Designing a minibinder for a bacterial nucleotidyltransferase domain protein

How can a small protein grip a surface where oily and charged groups lie side by side? That is the problem posed by this helical site on a bacterial polymerase beta nucleotidyltransferase domain-containing protein. Covering its phenylalanines and leucine releases water, but covering the neighboring charges can be costly unless they find partners.

Target sequence: MQLTEDQQQKIEEVGRKRRLKFILLHGSYATNKMKPDSDLDIALLGEKPIELEELLDIYSDLAEIFGDNPRRELDIKSLHKADPLFCYQVAKDSQLLYGDLTDFNEFRAHAFSNYFDSKDLFHLEKILIQKFQNYLNQKYAR

Starting binder sequence: SYEDRIKELWKEIAEGNIDYDKIDKLLDEVIALGDKVLSQMVFFAEDFADYLNQGYSKEEAINAVKNIASKEKDEEVRNKVLSILDSL

Here is the predicted structure of the unmutated complex.
């Protein structure tokens, strides 16, 4: 996604004003797979955890920059305490709109490592579910 | 080997031949293998490309990625990435 010089200046003002570490574009707009009605997906990380009231203020700021309407909704999410799968998805497919590249790359490295460290547990859980399902199928197939 | 292909990718990026489609395809391939070490080696190559694409010099980009990789808790990932960076 290309930003105008005006949009870039306004995003930088929001990032500084709200003490954000970075602002990321993710989802279909970051991968260039958007449809006409796709949401504009934004992920945020602050210098400290973002409270709901602050998140709503940031939402309003970004809506003035990008717009928000029924045909293309603006979706804003905080990365503070986000689940590992979401953090990994953002880390894999995102565009840095505001912030320090090293802060962004450190987030990505952490998110990627956390996902792979937990991956064996997800695989074991899937295997156990399949074995239980197969047991039930065999029991009732007669 | 995938490791040889990854090392070649790093050299291409270091020479200024940055192809994000090639990086993404190789990342998807090694993720599908379920190999954490290979996957992270490609992921750090993307970080390296990002620094160069933002206008960092080769030396600056190498140092930036070294700082991030040195914090990696997995010893094999850390050693492999740092070894590649030292060879560029």
């Amino acid at each position: 996604m290309q930003l105008t010089e005006d949009q870039q200046q306004k995003i930088e003002e929001v990032g500084r004003k709200r003490r954000l570490k970075f602002i990321l574009l993710h989802g279909s707009y970051a991968t260039n797979k958007m449809k006409p009605d796709s949401d504009l997906d934004i992920a945020l990380l602050g210098e400290k955890p973002i409270e709901l009231e602050e998140l709503l203020d940031i939402y309003s700021d970004l809506a003035e920059i990008f717009g928000d309407n029924p045909r293309r909704e603006l979706d804003i999410k905080s990365l503070h305490k986000a689940d590992p799968l979401f953090c990994y998805q953002v880390a894999k497919d995102s565009q840095l709109l505001y912030g320090d590249l090293t802060d962004f790359n450190e987030f990505r490295a952490h998110a990627f490592s956390n996902y792979f460290d937990s991956k064996d547990l997800f695989h074991l859980e899937k295997i156990l579910i399949q074995k239980f399902q197969n047991y039930l199928n065999q029991k009732y197939a007669r | 080997s995938y490791e040889d292909r990854i090392k070649e990718l790093w050299k291409e990026i270091a020479e200024g031949n940055i192809d994000y489609d090639k990086i993404d395809k190789l990342l998807d391939e090694v993720i599908a293998l379920g190999d954490k070490v290979l996957s992270q080696m490609v992921f750090f190559a993307e970080d390296f490309a990002d620094y160069l694409n933002q206008g960092y010099s080769k030396e600056e980009a190498i140092n930036a990625v070294k700082n991030i990789a040195s914090k990696e808790k997995d010893e094999e990932v850390r050693n492999k990435v740092l070894s590649i960076l030292d060879s560029l």

Every structure and outcome here comes from computation, and none rests on a measured affinity. Each round makes replacements in the binder and is compared with the template, meaning the best design so far.

What does Lys36Val do in the binder's third helix? Prediction: it is very harmful, and no reliable complex is modelled. Lys36 lies against target Phe116 and forms a salt bridge with target Asp117. Valine has neither the reach nor the charge, which probably accounts for the loss.

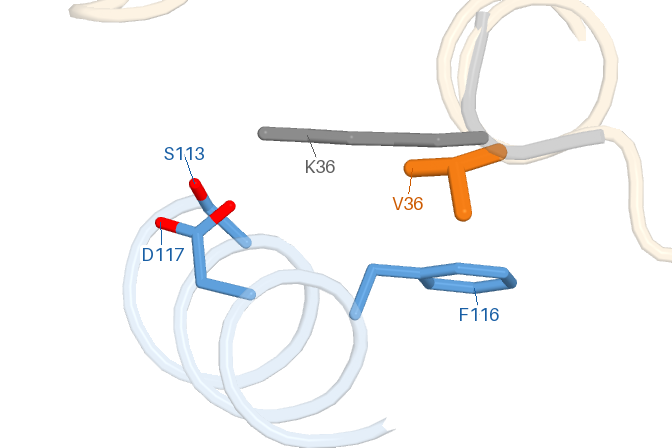
Lys36Val is overlaid on the template pose, with the old side chain gray, the new one orange, and target Ser113, Phe116 and Asp117 blue. Dashes in these pictures mark polar contacts in a single prediction; only those that persist from model to model count as bonds in the text.

How does Ser39Trp fare, one turn along? Prediction: computed affinity falls sharply. The small serine sits against target Phe112 and Phe116, whereas the tryptophan variant cannot be placed with confidence. There may be no room for so large a ring.

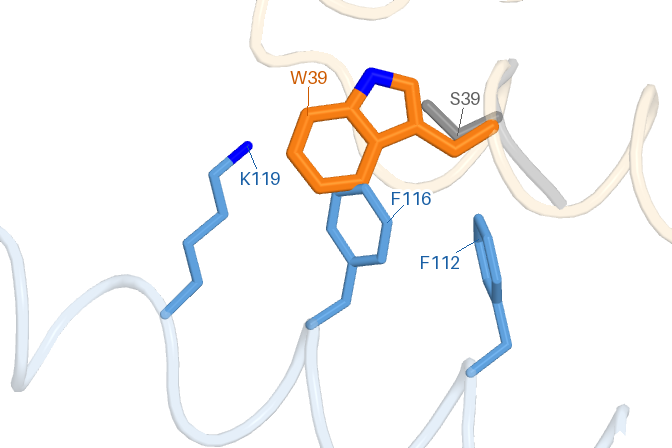
Ser39Trp is overlaid on the template pose beside target Phe112, Phe116 and Lys119.

What follows from Phe44Leu, Glu46Asp and Tyr51Ala together? Prediction: the set is very harmful, leaving the binding arrangement uncertain. In the template, Phe44 grazes target Ala109, Glu46 pairs with target Arg108, and Tyr51 rests on target Leu101 while hydrogen bonding to Thr102. All three replacements shrink side chains on the third helix, and none can be blamed separately.

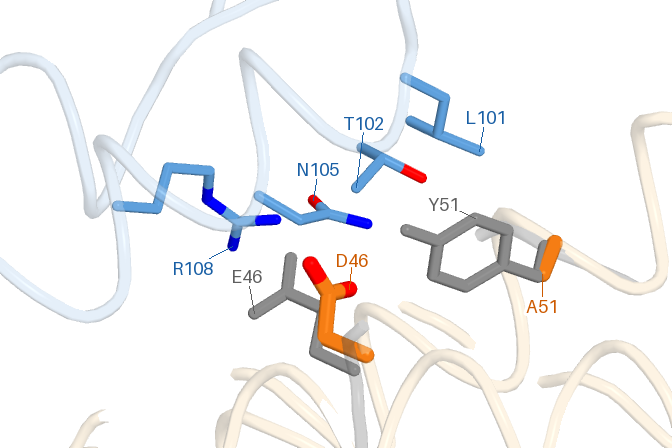
Tyr51Ala and Glu46Asp are overlaid on the template pose near target Leu101, Thr102 and Arg108.

What about Gln40Met, on the same helix? Prediction: modelled affinity rises greatly, and this becomes the template. Glutamine touches target Phe112, and methionine reaches Ser113 as well. Binder Lys36 gains a hydrogen bond to that serine and Ile31 meets target Lys92, although Ser39 leaves Phe112. A flexible, nonpolar chain plausibly suits the aromatic surface better than an amide does.

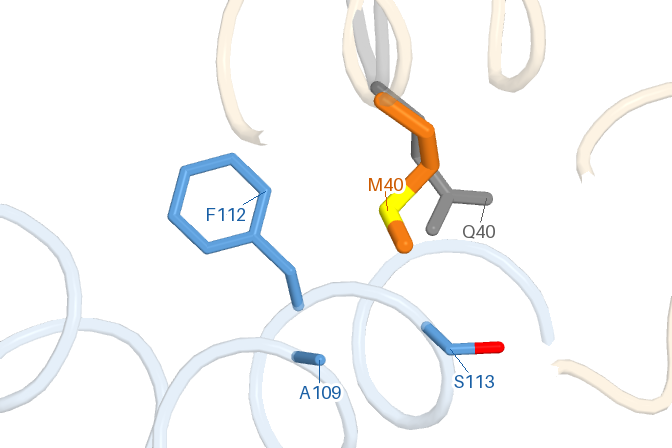
Gln40Met is shown with target Ala109, Phe112 and Ser113.

What does a hydroxyl do at the center of the interface, through Phe43Tyr? Prediction: it is very harmful. Both rings contact target Arg108, Ala109 and Phe112, and tyrosine adds hydrogen bonds to the backbone of target Asn105 and Ala109. These contacts do not explain the decline, though burying a hydroxyl may cost more than its bonds repay.

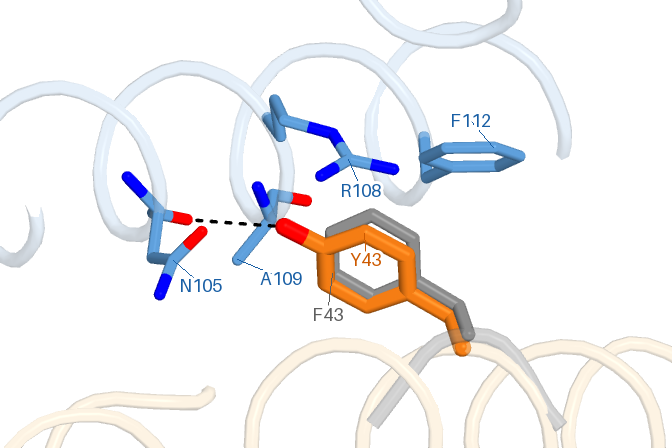
Phe43Tyr appears among target Asn105, Arg108, Ala109 and Phe112.

How do Trp10Phe, Ile31Leu and Glu46Asp perform together? Prediction: expected affinity falls. Position 10, in the first helix, has no lasting target contact either way, and Asp46 keeps the salt bridge to target Arg108. In the second helix, Leu31 still touches target Lys92 and Phe116 but lacks Ile31's backbone hydrogen bond to target Lys119. That loss may contribute, but it is not tested alone.

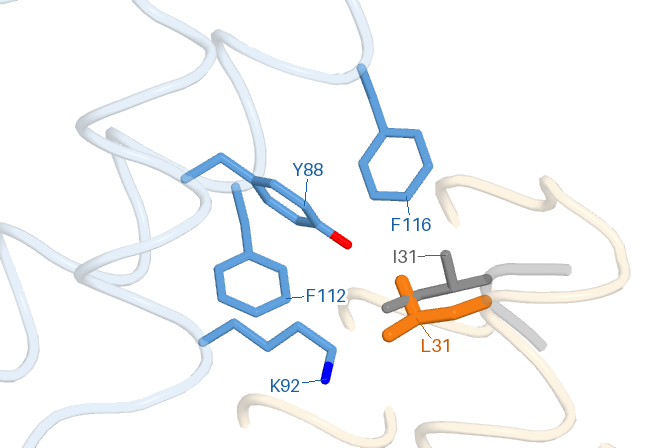
Ile31Leu is drawn with target Tyr88, Lys92, Phe112 and Phe116.

What happens with Phe43Tyr, Asp50Glu and Tyr51Leu? Prediction: the combination is very harmful and yields no convincing complex. Asp50, which touches target Leu101 and pairs with Arg108, is lengthened, while position 51 loses the hydroxyl that could bond to target Thr102. Since Phe43Tyr already does badly alone, this says little about the other two.

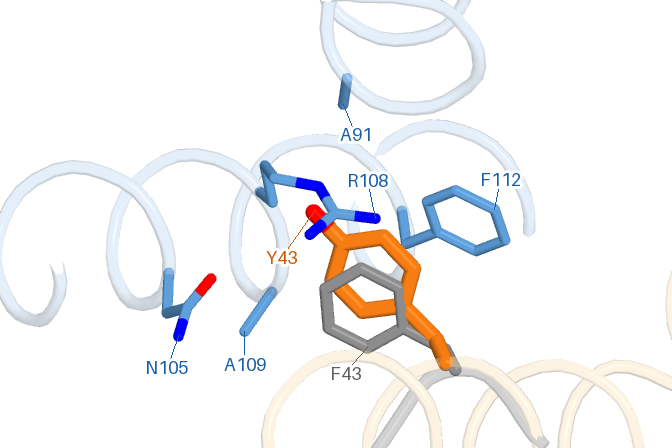
Phe43Tyr is overlaid on the template pose among target Asn105, Arg108, Ala109 and Phe112.

What does Phe43Leu do alone? Prediction: computed affinity falls steeply. Leucine retains the ring's target neighbors, Arg108, Ala109 and Phe112, and adds Asn105, but the binder shifts. Met40 now meets target Asn105 and Glu106, Lys36 trades target Ser113 for Ala109, and Ile31 leaves target Lys92. The smaller side chain may let the helix settle in a less favorable position.

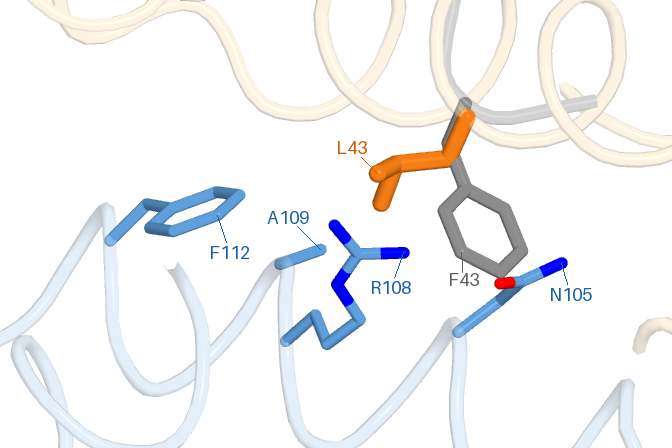
Phe43Leu is shown near target Asn105, Arg108, Ala109 and Phe112, with the old binder laid onto the new pose.

And Phe43Leu combined with Gly34Asp and Asp35Thr, in the loop before the third helix? Prediction: the set is helpful, and all three enter the template. Gly34 only brushes target Phe116 and Lys119, whereas Asp34 forms a salt bridge with that lysine. Position 35 stays at the fringe of Phe116. Leu43 contacts target Arg108 and Phe112, while Met40 takes over the contact with Ala109. The loop pair thus changes how a Leu43 design fares, perhaps because the new salt bridge steadies the binder.

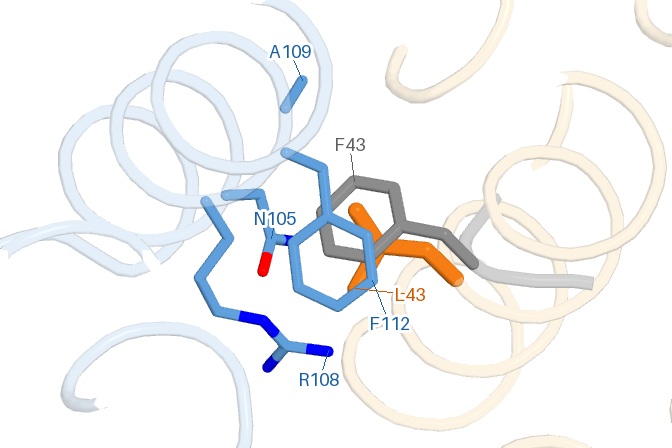
Phe43Leu is pictured with target Asn105, Arg108, Ala109 and Phe112.

Where do Ile31Pro, Leu43Phe and Gln54Arg lead? Prediction: they are very harmful, with no dependable placement of the binder. In the template, Ile31 lies against target Lys92 and Phe112, Leu43 against Arg108 and Phe112, and Gln54 against Leu101. Proline could disrupt the second helix, although the other replacements may share responsibility.

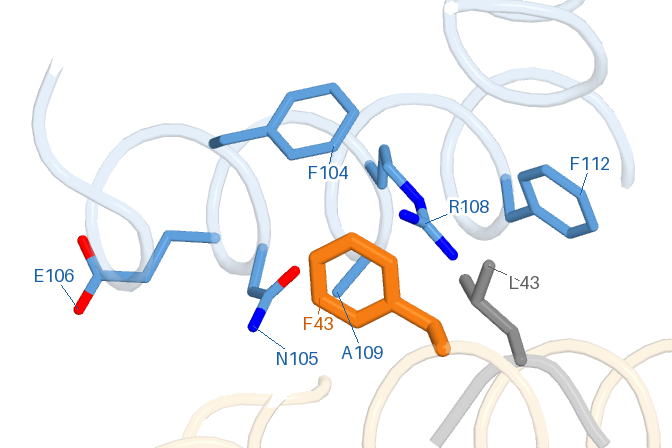
Leu43Phe is overlaid on the template pose beside target Asn105, Arg108, Ala109 and Phe112.

What is the effect of Glu46Met, Asp50Arg and Tyr51Lys? Prediction: expected affinity falls a long way, and the complex is poorly defined. Both acids that paired with target Arg108 from these positions disappear, as does the ring lying on target Leu101 and Thr102. The new positive charges may also repel the arginine.

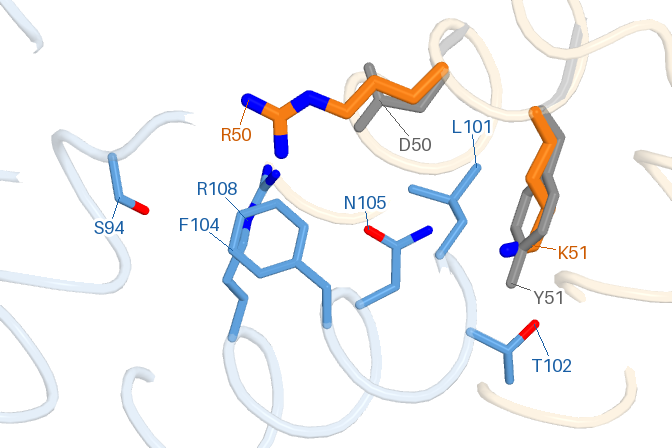
Asp50Arg and Tyr51Lys are overlaid on the template pose near target Leu101, Thr102 and Arg108.

How does Tyr51Ser do by itself? Prediction: it is harmful. Tyrosine covers target Leu101 and Thr102 and hydrogen bonds to the latter, while serine scarcely reaches Leu101. Farther away, binder Met40 loses target Ala109, Phe112 and Ser113, suggesting that the large ring helps seat the whole helix.

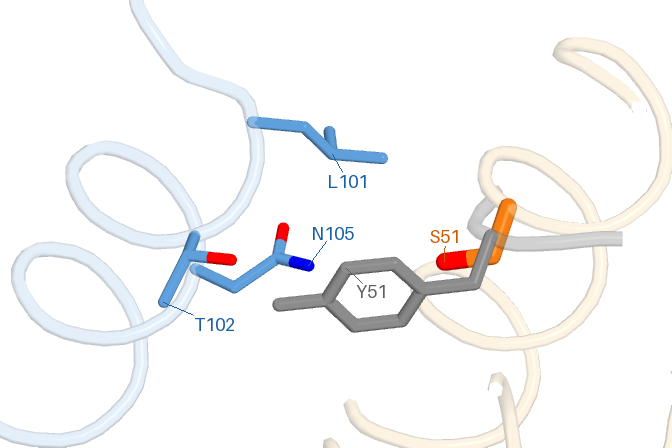
Tyr51Ser is shown with target Leu101, Thr102 and Asn105.

What comes of Met40Gln, Tyr51Val and Glu72Gln? Prediction: together they are very harmful, and no trustworthy complex emerges. They remove the methionine spanning target Ala109, Phe112 and Ser113 and the tyrosine at target Leu101 and Thr102, and alter a loop residue hydrogen bonded to Ser113. Earlier rounds cast suspicion on the first two, while the effect of Glu72Gln is unknown.

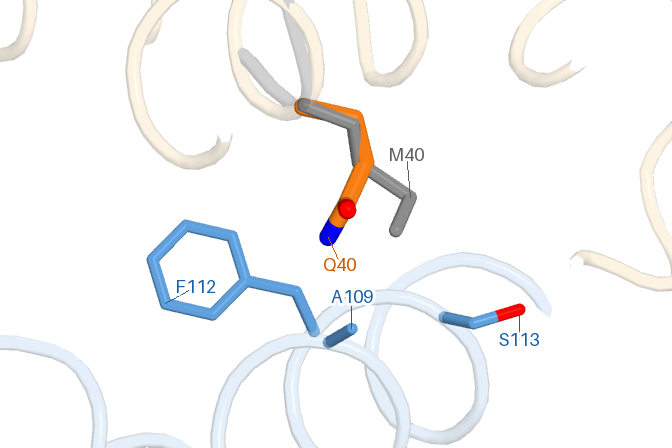
Met40Gln is overlaid on the template pose with target Ala109, Phe112 and Ser113.

What does Asp47Gln do, midway along the third helix? Prediction: modelled affinity falls sharply. Asp47 sits against target Asn105 and forms a salt bridge with Arg108. Glutamine is longer and neutral, though still polar, and without a reliable structure for the variant the cause remains unclear.

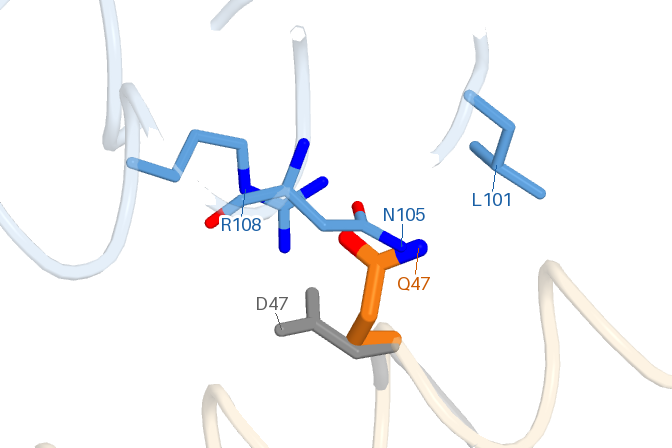
Asp47Gln is overlaid on the template pose near target Leu101, Asn105 and Arg108.

And Asp47Phe, at the same position? Prediction: computed affinity rises, so the template takes on Phe47. The salt bridge goes, but the ring lies against target Asn105, Arg108 and Ala109. Charge is evidently dispensable here, and broad nonpolar packing may supply compensation that glutamine cannot.

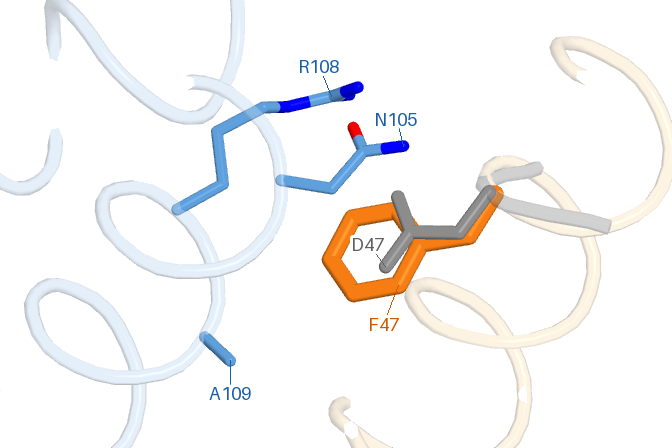
Asp47Phe appears with target Asn105, Arg108 and Ala109.

What does Lys71Asn do in the fourth helix? Prediction: it is harmless, with about the same result, and the template keeps Lys71. Lysine forms a salt bridge with target Glu106, which asparagine hardly touches. That pairing may be worth little because water competes for both charges.

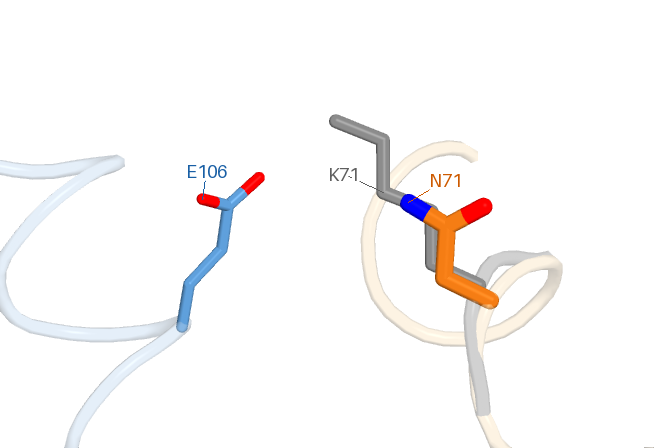
Lys71Asn is drawn beside target Glu106.

The best design overall carries Gly34Asp, Asp35Thr, Gln40Met, Phe43Leu and Asp47Phe, and is predicted to bind far better than the start.

Final sequence: SYEDRIKELWKEIAEGNIDYDKIDKLLDEVIALDTKVLSMMVLFAEFFADYLNQGYSKEEAINAVKNIASKEKDEEVRNKVLSILDSL

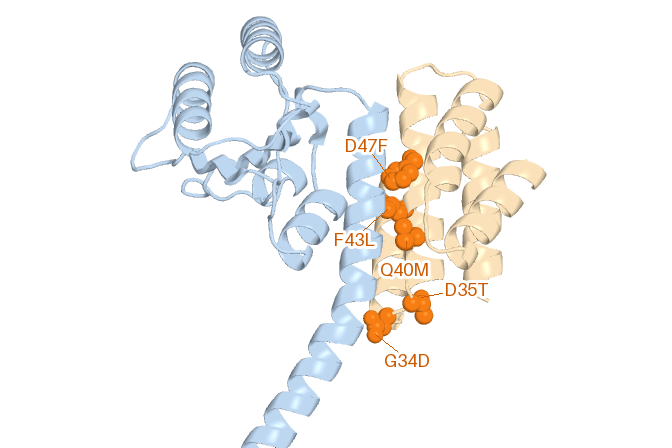
The whole final complex shows the target in pale blue and the binder in pale orange, with side chains that differ from the start as orange spheres.

For this target, the predictions favor a binder whose third helix presents a nonpolar center: methionine at 40 against target Ala109, Phe112 and Ser113, and phenylalanine at 47 against Asn105, Arg108 and Ala109. Position 43 also suits a nonpolar side chain, with leucine favored only alongside the Asp34 and Thr35 loop. Around that center, the preferred designs keep a small residue at 39, Tyr51 over target Leu101 and Thr102, and complementary charges: Asp34 for target Lys119, Lys36 for target Asp117, and acids at 46 and 50 for target Arg108, though those acids are changed only in combinations. The salt bridge from Lys71 appears optional.

The predictions argue against valine at 36, tryptophan at 39, tyrosine at 43, glutamine at 40 or 47, and serine at 51. More tentatively, they discourage proline in the second helix and positive charges facing target Arg108.